Scientist: Which surface does this antibody Fv cover on its target, the cell division inhibitor SepF from an unclassified Spiroplasma? These are the sequences.

Target: MENLETFDIDRINHFIPKEYNDVKNMAVTLKKFKTISINFSDLSSKDKIRVLDFMMGVMYALNGTYNKITKNIYVIEL

Starting design: VH: QVQLQQSGTELMRPGASVKISCKAFGYTFTDHPMNWMKQRPGQGLDWIGYINPDDGETTNNRKFKGKATLTVDRSSSTAYMELSSLTSEDSAVYYCARTMKFTLIPEYWGQGTLVTVSA VL: DIVLTQSPTYLAVSLGQRATISCRASESVTLLGVIFLHWYQQKPGQPPKLLIYRGSILQSGIPARFSGSGSRTDFTLTINPVETDDVATYYCQQSFTGLLTFGSGTKLEIK

Predicted starting complex, target first:
């Protein structure tokens, strides 16, 4: 997990998903705490796209926003 | 403003190979996976696969393994599909389609490329 | 592979009436309320056009007389009222598995 100077990473639930099924816990956490950060570094290109597709669906359904911090790090807020 | 321009009609003989192009305009080419679809006359749509232009990685329908090869040229914002060992079963219209950003949802489609393989 | 079965295959509807097209998935294409089923319209000689994505969200530029509903395995596209411009073939499509599939298609005609 990289240190993100513009965010207090210790106050945000940070995920480094290893497989697609990790999206379930990410979605539950996002709904509960209203913010997550996601590091895609450990996913294949195929699974990164699938995870993004799902998480964008959650974000749009709940009127959230996203911020792409780096190529592999996104923050989603509700 | 988003536009996908596909190459023109191909009249081919069995056993040959053909390479179809899809040139992208009006958006950041590397932000959007590019899909390819096959549609035989009067038939439904078969998904061939997609390519992520950012890293060149593909996800392919098993049905088209060994038949279709997907590539990109990032410098010209162009996606390519090569069909090998053509048969009459390959006679169809082929479409490229760009996804909605950060999704797998085909949103904007090219005009289609007709490939005819005559025996 | 997720098979999408559309019904009916052919549909004839009078101008001004309601058209209803069903799409049934062989397994759920919904996860935690997020829907991965989408609808396309294809007129003869043209590429498909996205109408509705994620089950019910209307694509920009599509008339409000198109609507989508359903979840999990059962989905419906509704056109109300039907106009002459709606003569086309309609396809559902899923992206849930990262391996895309299309429905068999429904051809809409005006009676």
């Amino acid at each position: 997990m990289e240190n993100l100077e513009t965010f207090d990473i210790d106050r945000i639930n940070h995920f480094i998903p290893k497989e697609y099924n990790d999206v379930k816990n990410m979605a539950v956490t996002l709904k509960k705490f209203k913010t997550i950060s996601i590091n895609f570094s450990d996913l294949s290109s195929k699974d990164k796209i699938r995870v993004l597709d799902f998480m964008m669906g959650v974000m749009y359904a709940l009127n959230g926003t996203y911020n792409k911090i780096t190529k592999n790090i996104y923050v989603i807020e509700l | 403003q988003v536009q996908l321009q596909q190459s023109g009609t191909e009249l081919m003989r069995p056993g040959a190979s053909v390479k179809i192009s899809c040139k992208a305009f009006g958006y950041t080419f590397t932000d959007h996976p590019m899909n390819w679809m096959k549609q035989r006359p009067g038939q439904g749509l078969d998904w061939i696969g997609y390519i992520n232009p950012d890293d060149g990685e593909t996800t392919n329908n098993r049905k088209f393994k060994g038949k279709a090869t997907l590539t990109v040229d990032r410098s010209s914002s162009t996606a390519y599909m090569e069909l090998s060992s053509l048969t009459s079963e390959d006679s169809a219209v082929y479409y490229c389609a760009r996804t909605m950003k950060f999704t797998l949802i085909p949103e904007y489609w090219g005009q289609g490329t007709l490939v005819t393989v005559s025996a | 592979d997720i098979v999408l079965t559309q019904s009916p295959t052919y549909l004839a509807v009078s101008l001004g009436q309601r058209a209803t097209i069903s799409c049934r998935a062989s397994e759920s294409v919904t996860l935690l309320g997020v829907i991965f089923l989408h609808w396309y319209q294809q007129k003869p000689g043209q590429p498909p056009k996205l109408l509705i994505y994620r089950g019910s969200i209307l694509q920009s530029g599509i008339p409000a007389r198109f609507s989508g509903s359903g979840s999990r395995t059962d989905f419906t596209l509704t056109i109300n009222p039907v106009e002459t411009d709606d003569v086309a073939t309609y396809y559902c499509q899923q992206s849930f598995t990262g391996l895309l599939t299309f429905g068999s298609g429904t051809k809409l005609e005006i009676k």

Colleague: It covers a mostly helical face, from Ser45 through Ile49, Asp53 and Phe54 to Val58, flanked by Tyr20 and Lys24 and by the strand residues Tyr66 and Tyr74. Every structure and outcome here is computed, and nothing is measured. H: and L: mark the binder's heavy and light chains, each numbered sequentially, and unprefixed residues belong to the target.

Scientist: With that design as the baseline, how does L:L31F/L:G98M fare?

Colleague: It ranks far worse. L:Leu31 in CDR-L1 rests against Tyr20 and Phe54, while L:Gly98 grazes Arg50. The variant has no reliable pose, so neither replacement can be singled out.

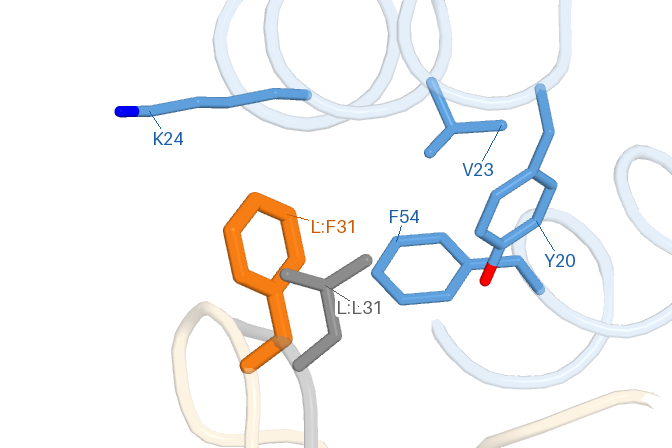
L:L31F near Tyr20 and Phe54, with the old side chain gray, the new one orange and target residues blue. Dashes in these pictures mark polar contacts in a single prediction; a bond that most other predictions lack is treated as absent in the text.

Scientist: And H:L104I/L:S95E?

Colleague: That ranks worse. Isoleucine loosens the CDR-H3 contact with Ile49. In CDR-L3, glutamate puts a negative charge beside Asp53, which probably repels it.

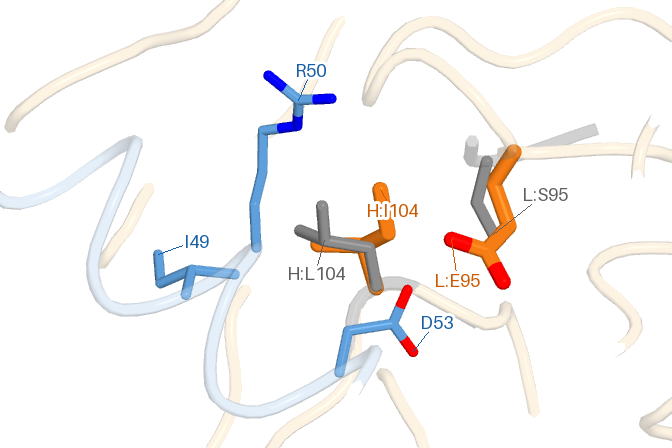
H:L104I/L:S95E beside Ile49, Arg50 and Asp53.

Scientist: What about H:N52H/L:R54Q?

Colleague: The pair ranks far worse. Histidine loses the hydrogen bond from H:Asn52 in CDR-H2 to Ser45. In CDR-L2, neutral glutamine bonds to the Gly57 backbone but gives up the salt bridge from L:Arg54 to Asp53. Either loss could matter.

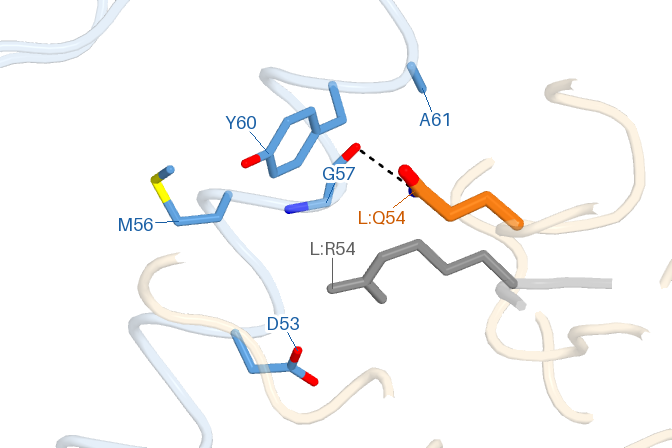
L:R54Q near Asp53 and Gly57.

Scientist: How does H:P33R/H:F102W/L:F36V do?

Colleague: It ranks far worse, with no trustworthy placement. In the baseline, H:Pro33 meets Ile49, H:Phe102 nestles among Leu52, Met56, Tyr66 and Tyr74, and L:Phe36 lies against Asp53 and Phe54. Resizing all three may spoil the fit.

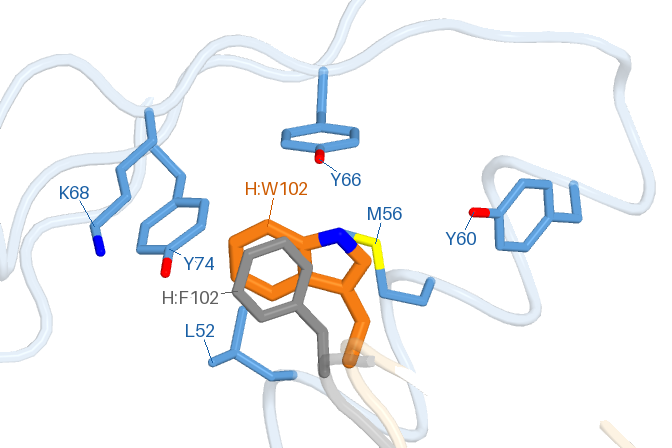
H:F102W overlaid on Leu52, Met56, Tyr66 and Tyr74.

Scientist: What comes of H:E57R/L:F36Y?

Colleague: This also ranks far worse. It reverses a charge beside Ser45 and adds a hydroxyl to the ring against Phe54. The pose is too uncertain to show which matters.

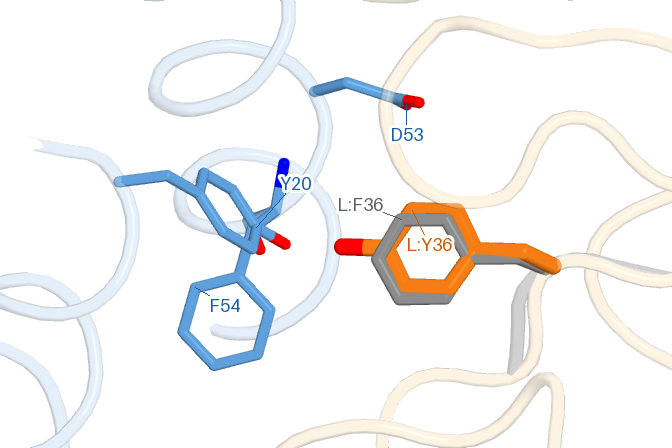
L:F36Y overlaid near Asp53 and Phe54.

Scientist: And H:F102M/H:L104G/L:L32I?

Colleague: Far worse is how it ranks, again without a dependable pose. It removes the ring near Met56 and the side chain on Ile49, and reshapes the leucine against Lys24 and Phe54, plausibly weakening the packing.

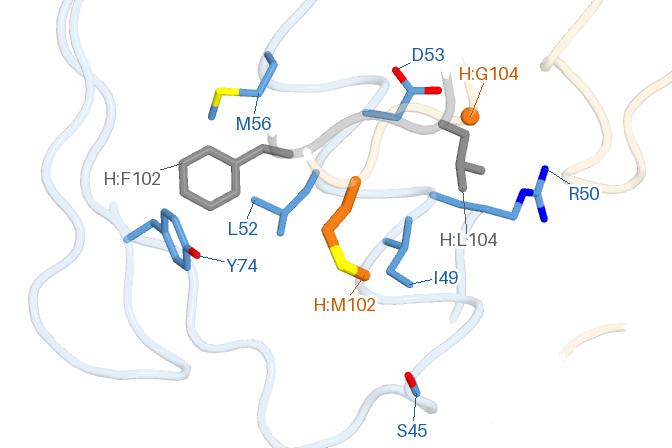
H:F102M/H:L104G overlaid near Ile49, Asp53 and Met56.

Scientist: Where does H:D54Y/H:F102V/L:L32W land?

Colleague: It ranks far worse. Tyrosine cannot keep the salt bridge from H:Asp54 to Lys71, valine has less reach than phenylalanine, and tryptophan adds bulk near Lys24. With no credible pose, these remain possible explanations.

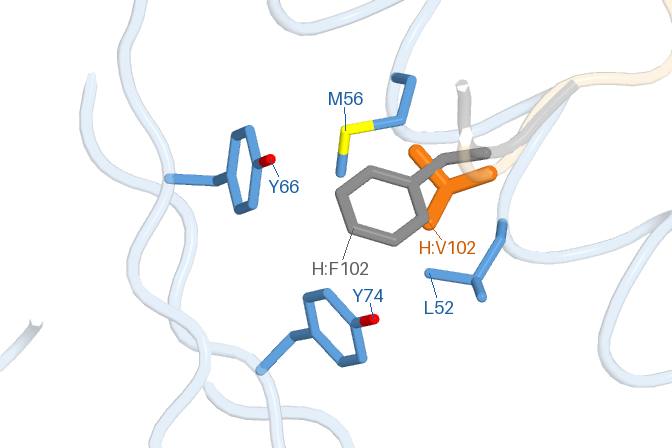
H:F102V with Leu52, Met56, Tyr66 and Tyr74.

Scientist: What happens with H:D54E/H:E107L/L:T97H?

Colleague: The trial ranks far worse and yields no reliable pose. The acid facing Lys71 lengthens, and histidine replaces a threonine with a backbone hydrogen bond to Arg50. H:Glu107 has no steady target contact to lose. The cause is unclear.

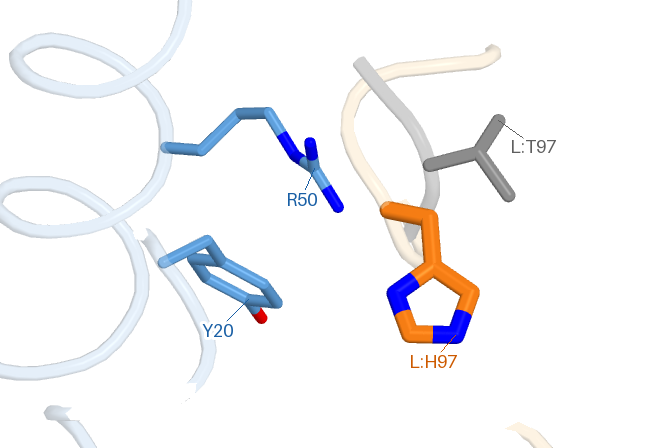
L:T97H with Tyr20 and Arg50.

Scientist: How about H:Y50F/H:L104Y/L:L32D?

Colleague: It ranks far worse, despite new contacts. H:Phe50 meets Ile49, and H:Tyr104 reaches Arg50 and bonds to the Lys46 backbone. However, L:Asp32 loses Lys24 and sets a charge against hydrophobic Phe54, which may be costly. The L:Thr97 bond to Arg50 also disappears.

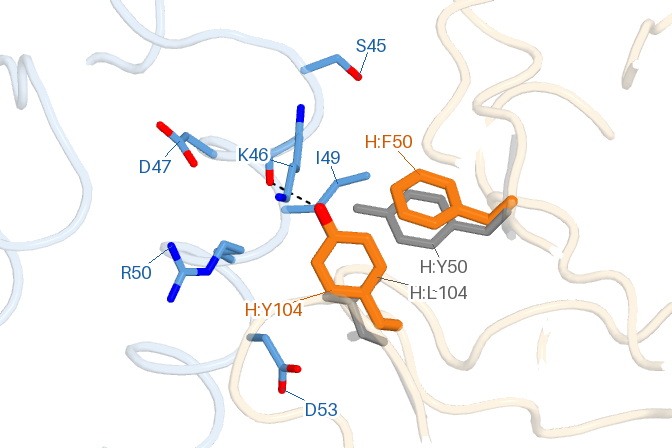
H:L104Y/H:Y50F around Lys46, Ile49 and Arg50.

Scientist: And H:F102D/L:L31F?

Colleague: This ranks better and becomes the baseline. H:Asp102 keeps the phenylalanine's neighbours and adds hydrogen bonds to Tyr66 and Tyr74, whose hydroxyls suit a carboxylate. H:Leu104 gains a backbone bond to Asp53, while L:Phe31 keeps Phe54 but loses Tyr20. The new bonds may explain the gain, though neither replacement is tested alone.

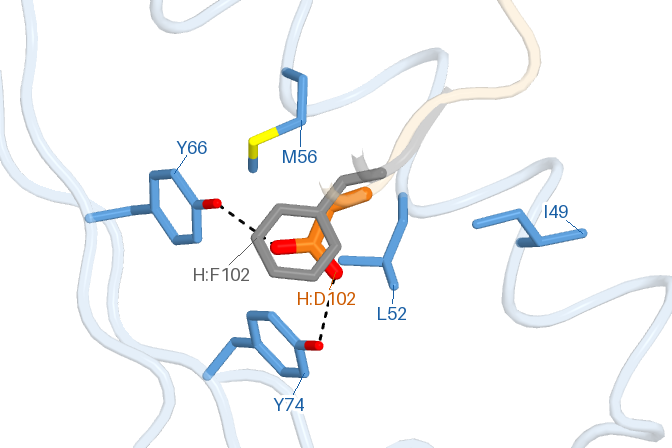
H:F102D among Leu52, Met56, Tyr66 and Tyr74.

Scientist: What does L:S95H do?

Colleague: It ranks better and joins the baseline. Serine only brushes Asp53, whereas histidine sits against it and forms a hydrogen bond. H:Glu57 also gains a bond to Ser45. This lone replacement suggests that Asp53 favors a donor with enough reach, consistent with the earlier glutamate result.

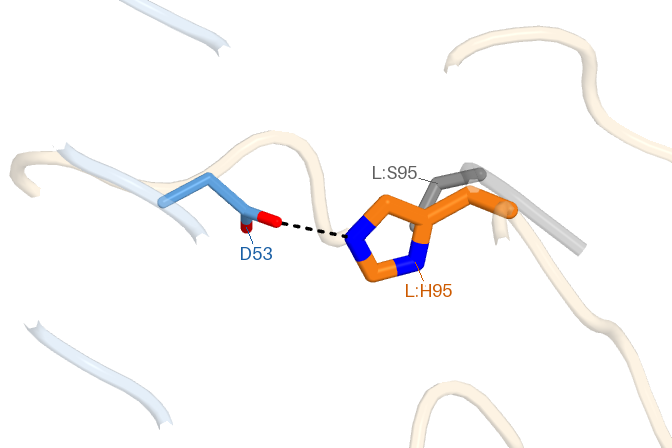
L:S95H beside Asp53.

Scientist: And H:D54S/H:T103L?

Colleague: Together they rank far worse. Leucine adds Tyr60 to the threonine's contact with Met56, but serine abandons the Lys71 salt bridge. The extra packing may not repay that loss.

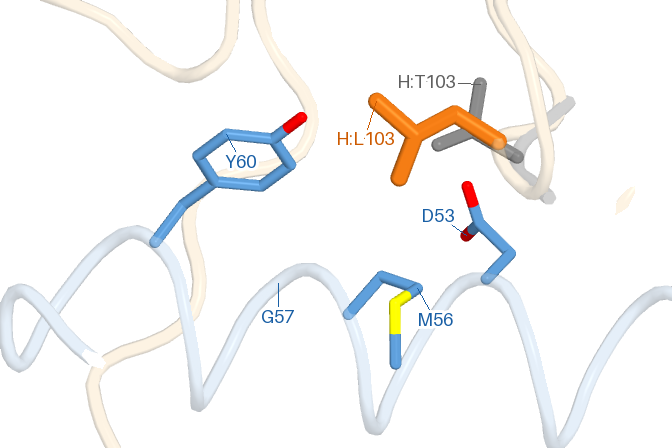
H:T103L near Met56 and Tyr60.

Scientist: How does H:D54Q/L:T97S/L:G98S compare?

Colleague: It ranks far worse, and the binder shifts. H:Gln54 and L:Ser98 find no steady partner, while L:Ser97 skims His14. Losing the links to Lys71 and Arg50 may unsettle the pose.

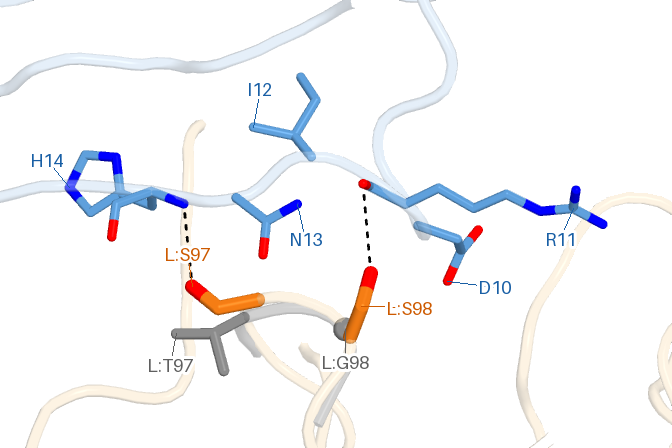
L:G98S/L:T97S overlaid near Asn13 and His14.

Scientist: What about H:L104P/H:E107A/L:G33E?

Colleague: That ranks far worse, also with a displaced binder. Proline lacks a backbone NH, which may explain the lost bond to Asp53, and it meets Asn13 and Phe33 instead. Neither H:Ala107 nor L:Glu33, replacing a glycine near Ala61, holds a target contact.

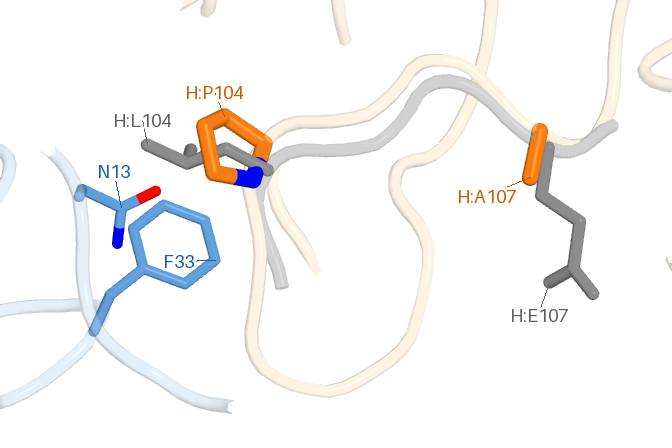
H:L104P/H:E107A overlaid near Asn13 and Phe33.

Scientist: And H:T59S/L:F36L?

Colleague: These rank far worse, leaving the placement uncertain. H:Thr59 only grazes Lys46, so I suspect the loss of the ring against Phe54, but the pair cannot prove it.

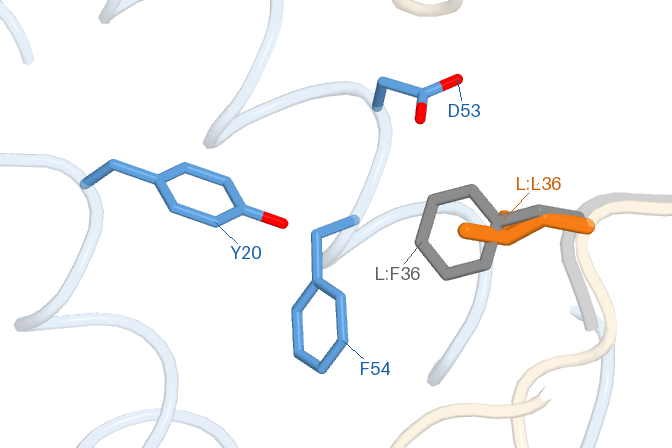
L:F36L overlaid near Asp53 and Phe54.

Scientist: Where does H:D54E/H:T103R/H:L104F stand?

Colleague: It ranks far worse and adopts another pose. H:Glu54 loses Lys71 despite keeping the charge, H:Arg103 moves from Met56 to Asp10, and H:Phe104 leaves Ile49 and Asp53 for Phe33. The larger CDR-H3 side chains may fit the original site poorly.

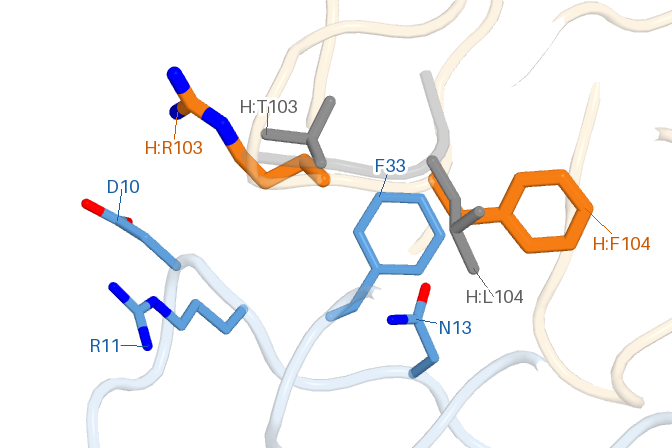
H:L104F/H:T103R overlaid near Asp10 and Phe33.

Scientist: What of H:D102L/L:Y53M/L:T97S?

Colleague: The combination ranks far worse. Leucine still touches Tyr66 and Tyr74 and gains a backbone bond to Asp53, but cannot hydrogen-bond to either tyrosine. Framework L:Met53 keeps its contact with Tyr60, while L:Ser97 loses the bond to Arg50. The missing hydrogen bonds are plausible causes.

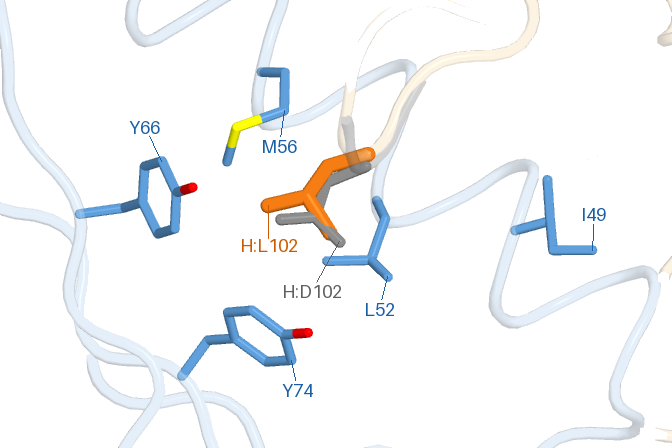
H:D102L among Met56, Tyr66 and Tyr74.

Scientist: And H:N52I/H:K101Q/L:Y53F?

Colleague: It ranks better, so all three enter the baseline. H:Asn52 only skims Ser45 by this stage, whereas isoleucine settles against Ser45 and Lys46. H:Gln101 grazes Tyr66 as lysine does, and L:Phe53 keeps Tyr60. The closer packing may help, but the credit cannot be divided.

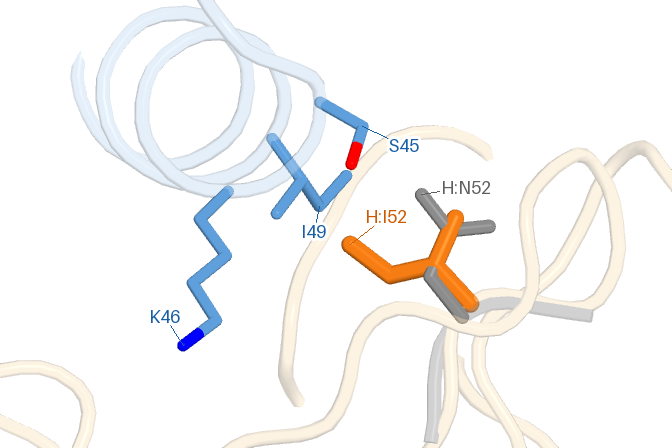
H:N52I beside Ser45, Lys46 and Ile49.

Scientist: Which design comes out best overall?

Colleague: That last one, carrying H:N52I/H:K101Q/H:F102D/L:L31F/L:Y53F/L:S95H. It ranks far better than the start, with a confidently predicted interface.

Final design: VH: QVQLQQSGTELMRPGASVKISCKAFGYTFTDHPMNWMKQRPGQGLDWIGYIIPDDGETTNNRKFKGKATLTVDRSSSTAYMELSSLTSEDSAVYYCARTMQDTLIPEYWGQGTLVTVSA VL: DIVLTQSPTYLAVSLGQRATISCRASESVTFLGVIFLHWYQQKPGQPPKLLIFRGSILQSGIPARFSGSGSRTDFTLTINPVETDDVATYYCQQHFTGLLTFGSGTKLEIK

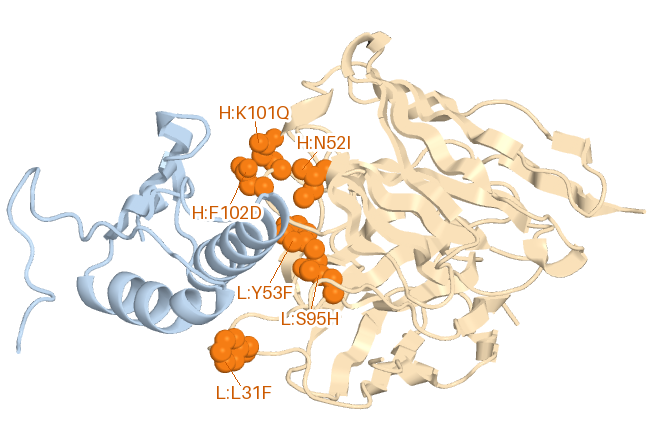
The whole final complex, with the target pale blue, the binder pale orange and side chains that differ from the start as orange spheres.

Scientist: So what does this target want from a binder?

Colleague: The predictions favor polar partners around Asp53: a salt bridge from L:Arg54, a hydrogen bond from L:His95 and a backbone bond from H:Leu104. They favor short acids at H:102, facing Tyr66 and Tyr74, and at H:54, facing Lys71, with L:Thr97 kept for its backbone bond to Arg50.

Hydrophobic side chains supply the packing: L:Phe31, L:Leu32, L:Val34 and L:Phe36 around Phe54, H:Leu104 on Ile49, H:Ile52 by Ser45 and Lys46, and L:Phe53 on Tyr60.

They disfavor an acid beside Asp53 and replacing H:Asp54, H:Leu104, L:Leu32, L:Phe36 or L:Thr97. Those cautions are inferences from combined replacements, and only L:S95H shows its predicted benefit in isolation.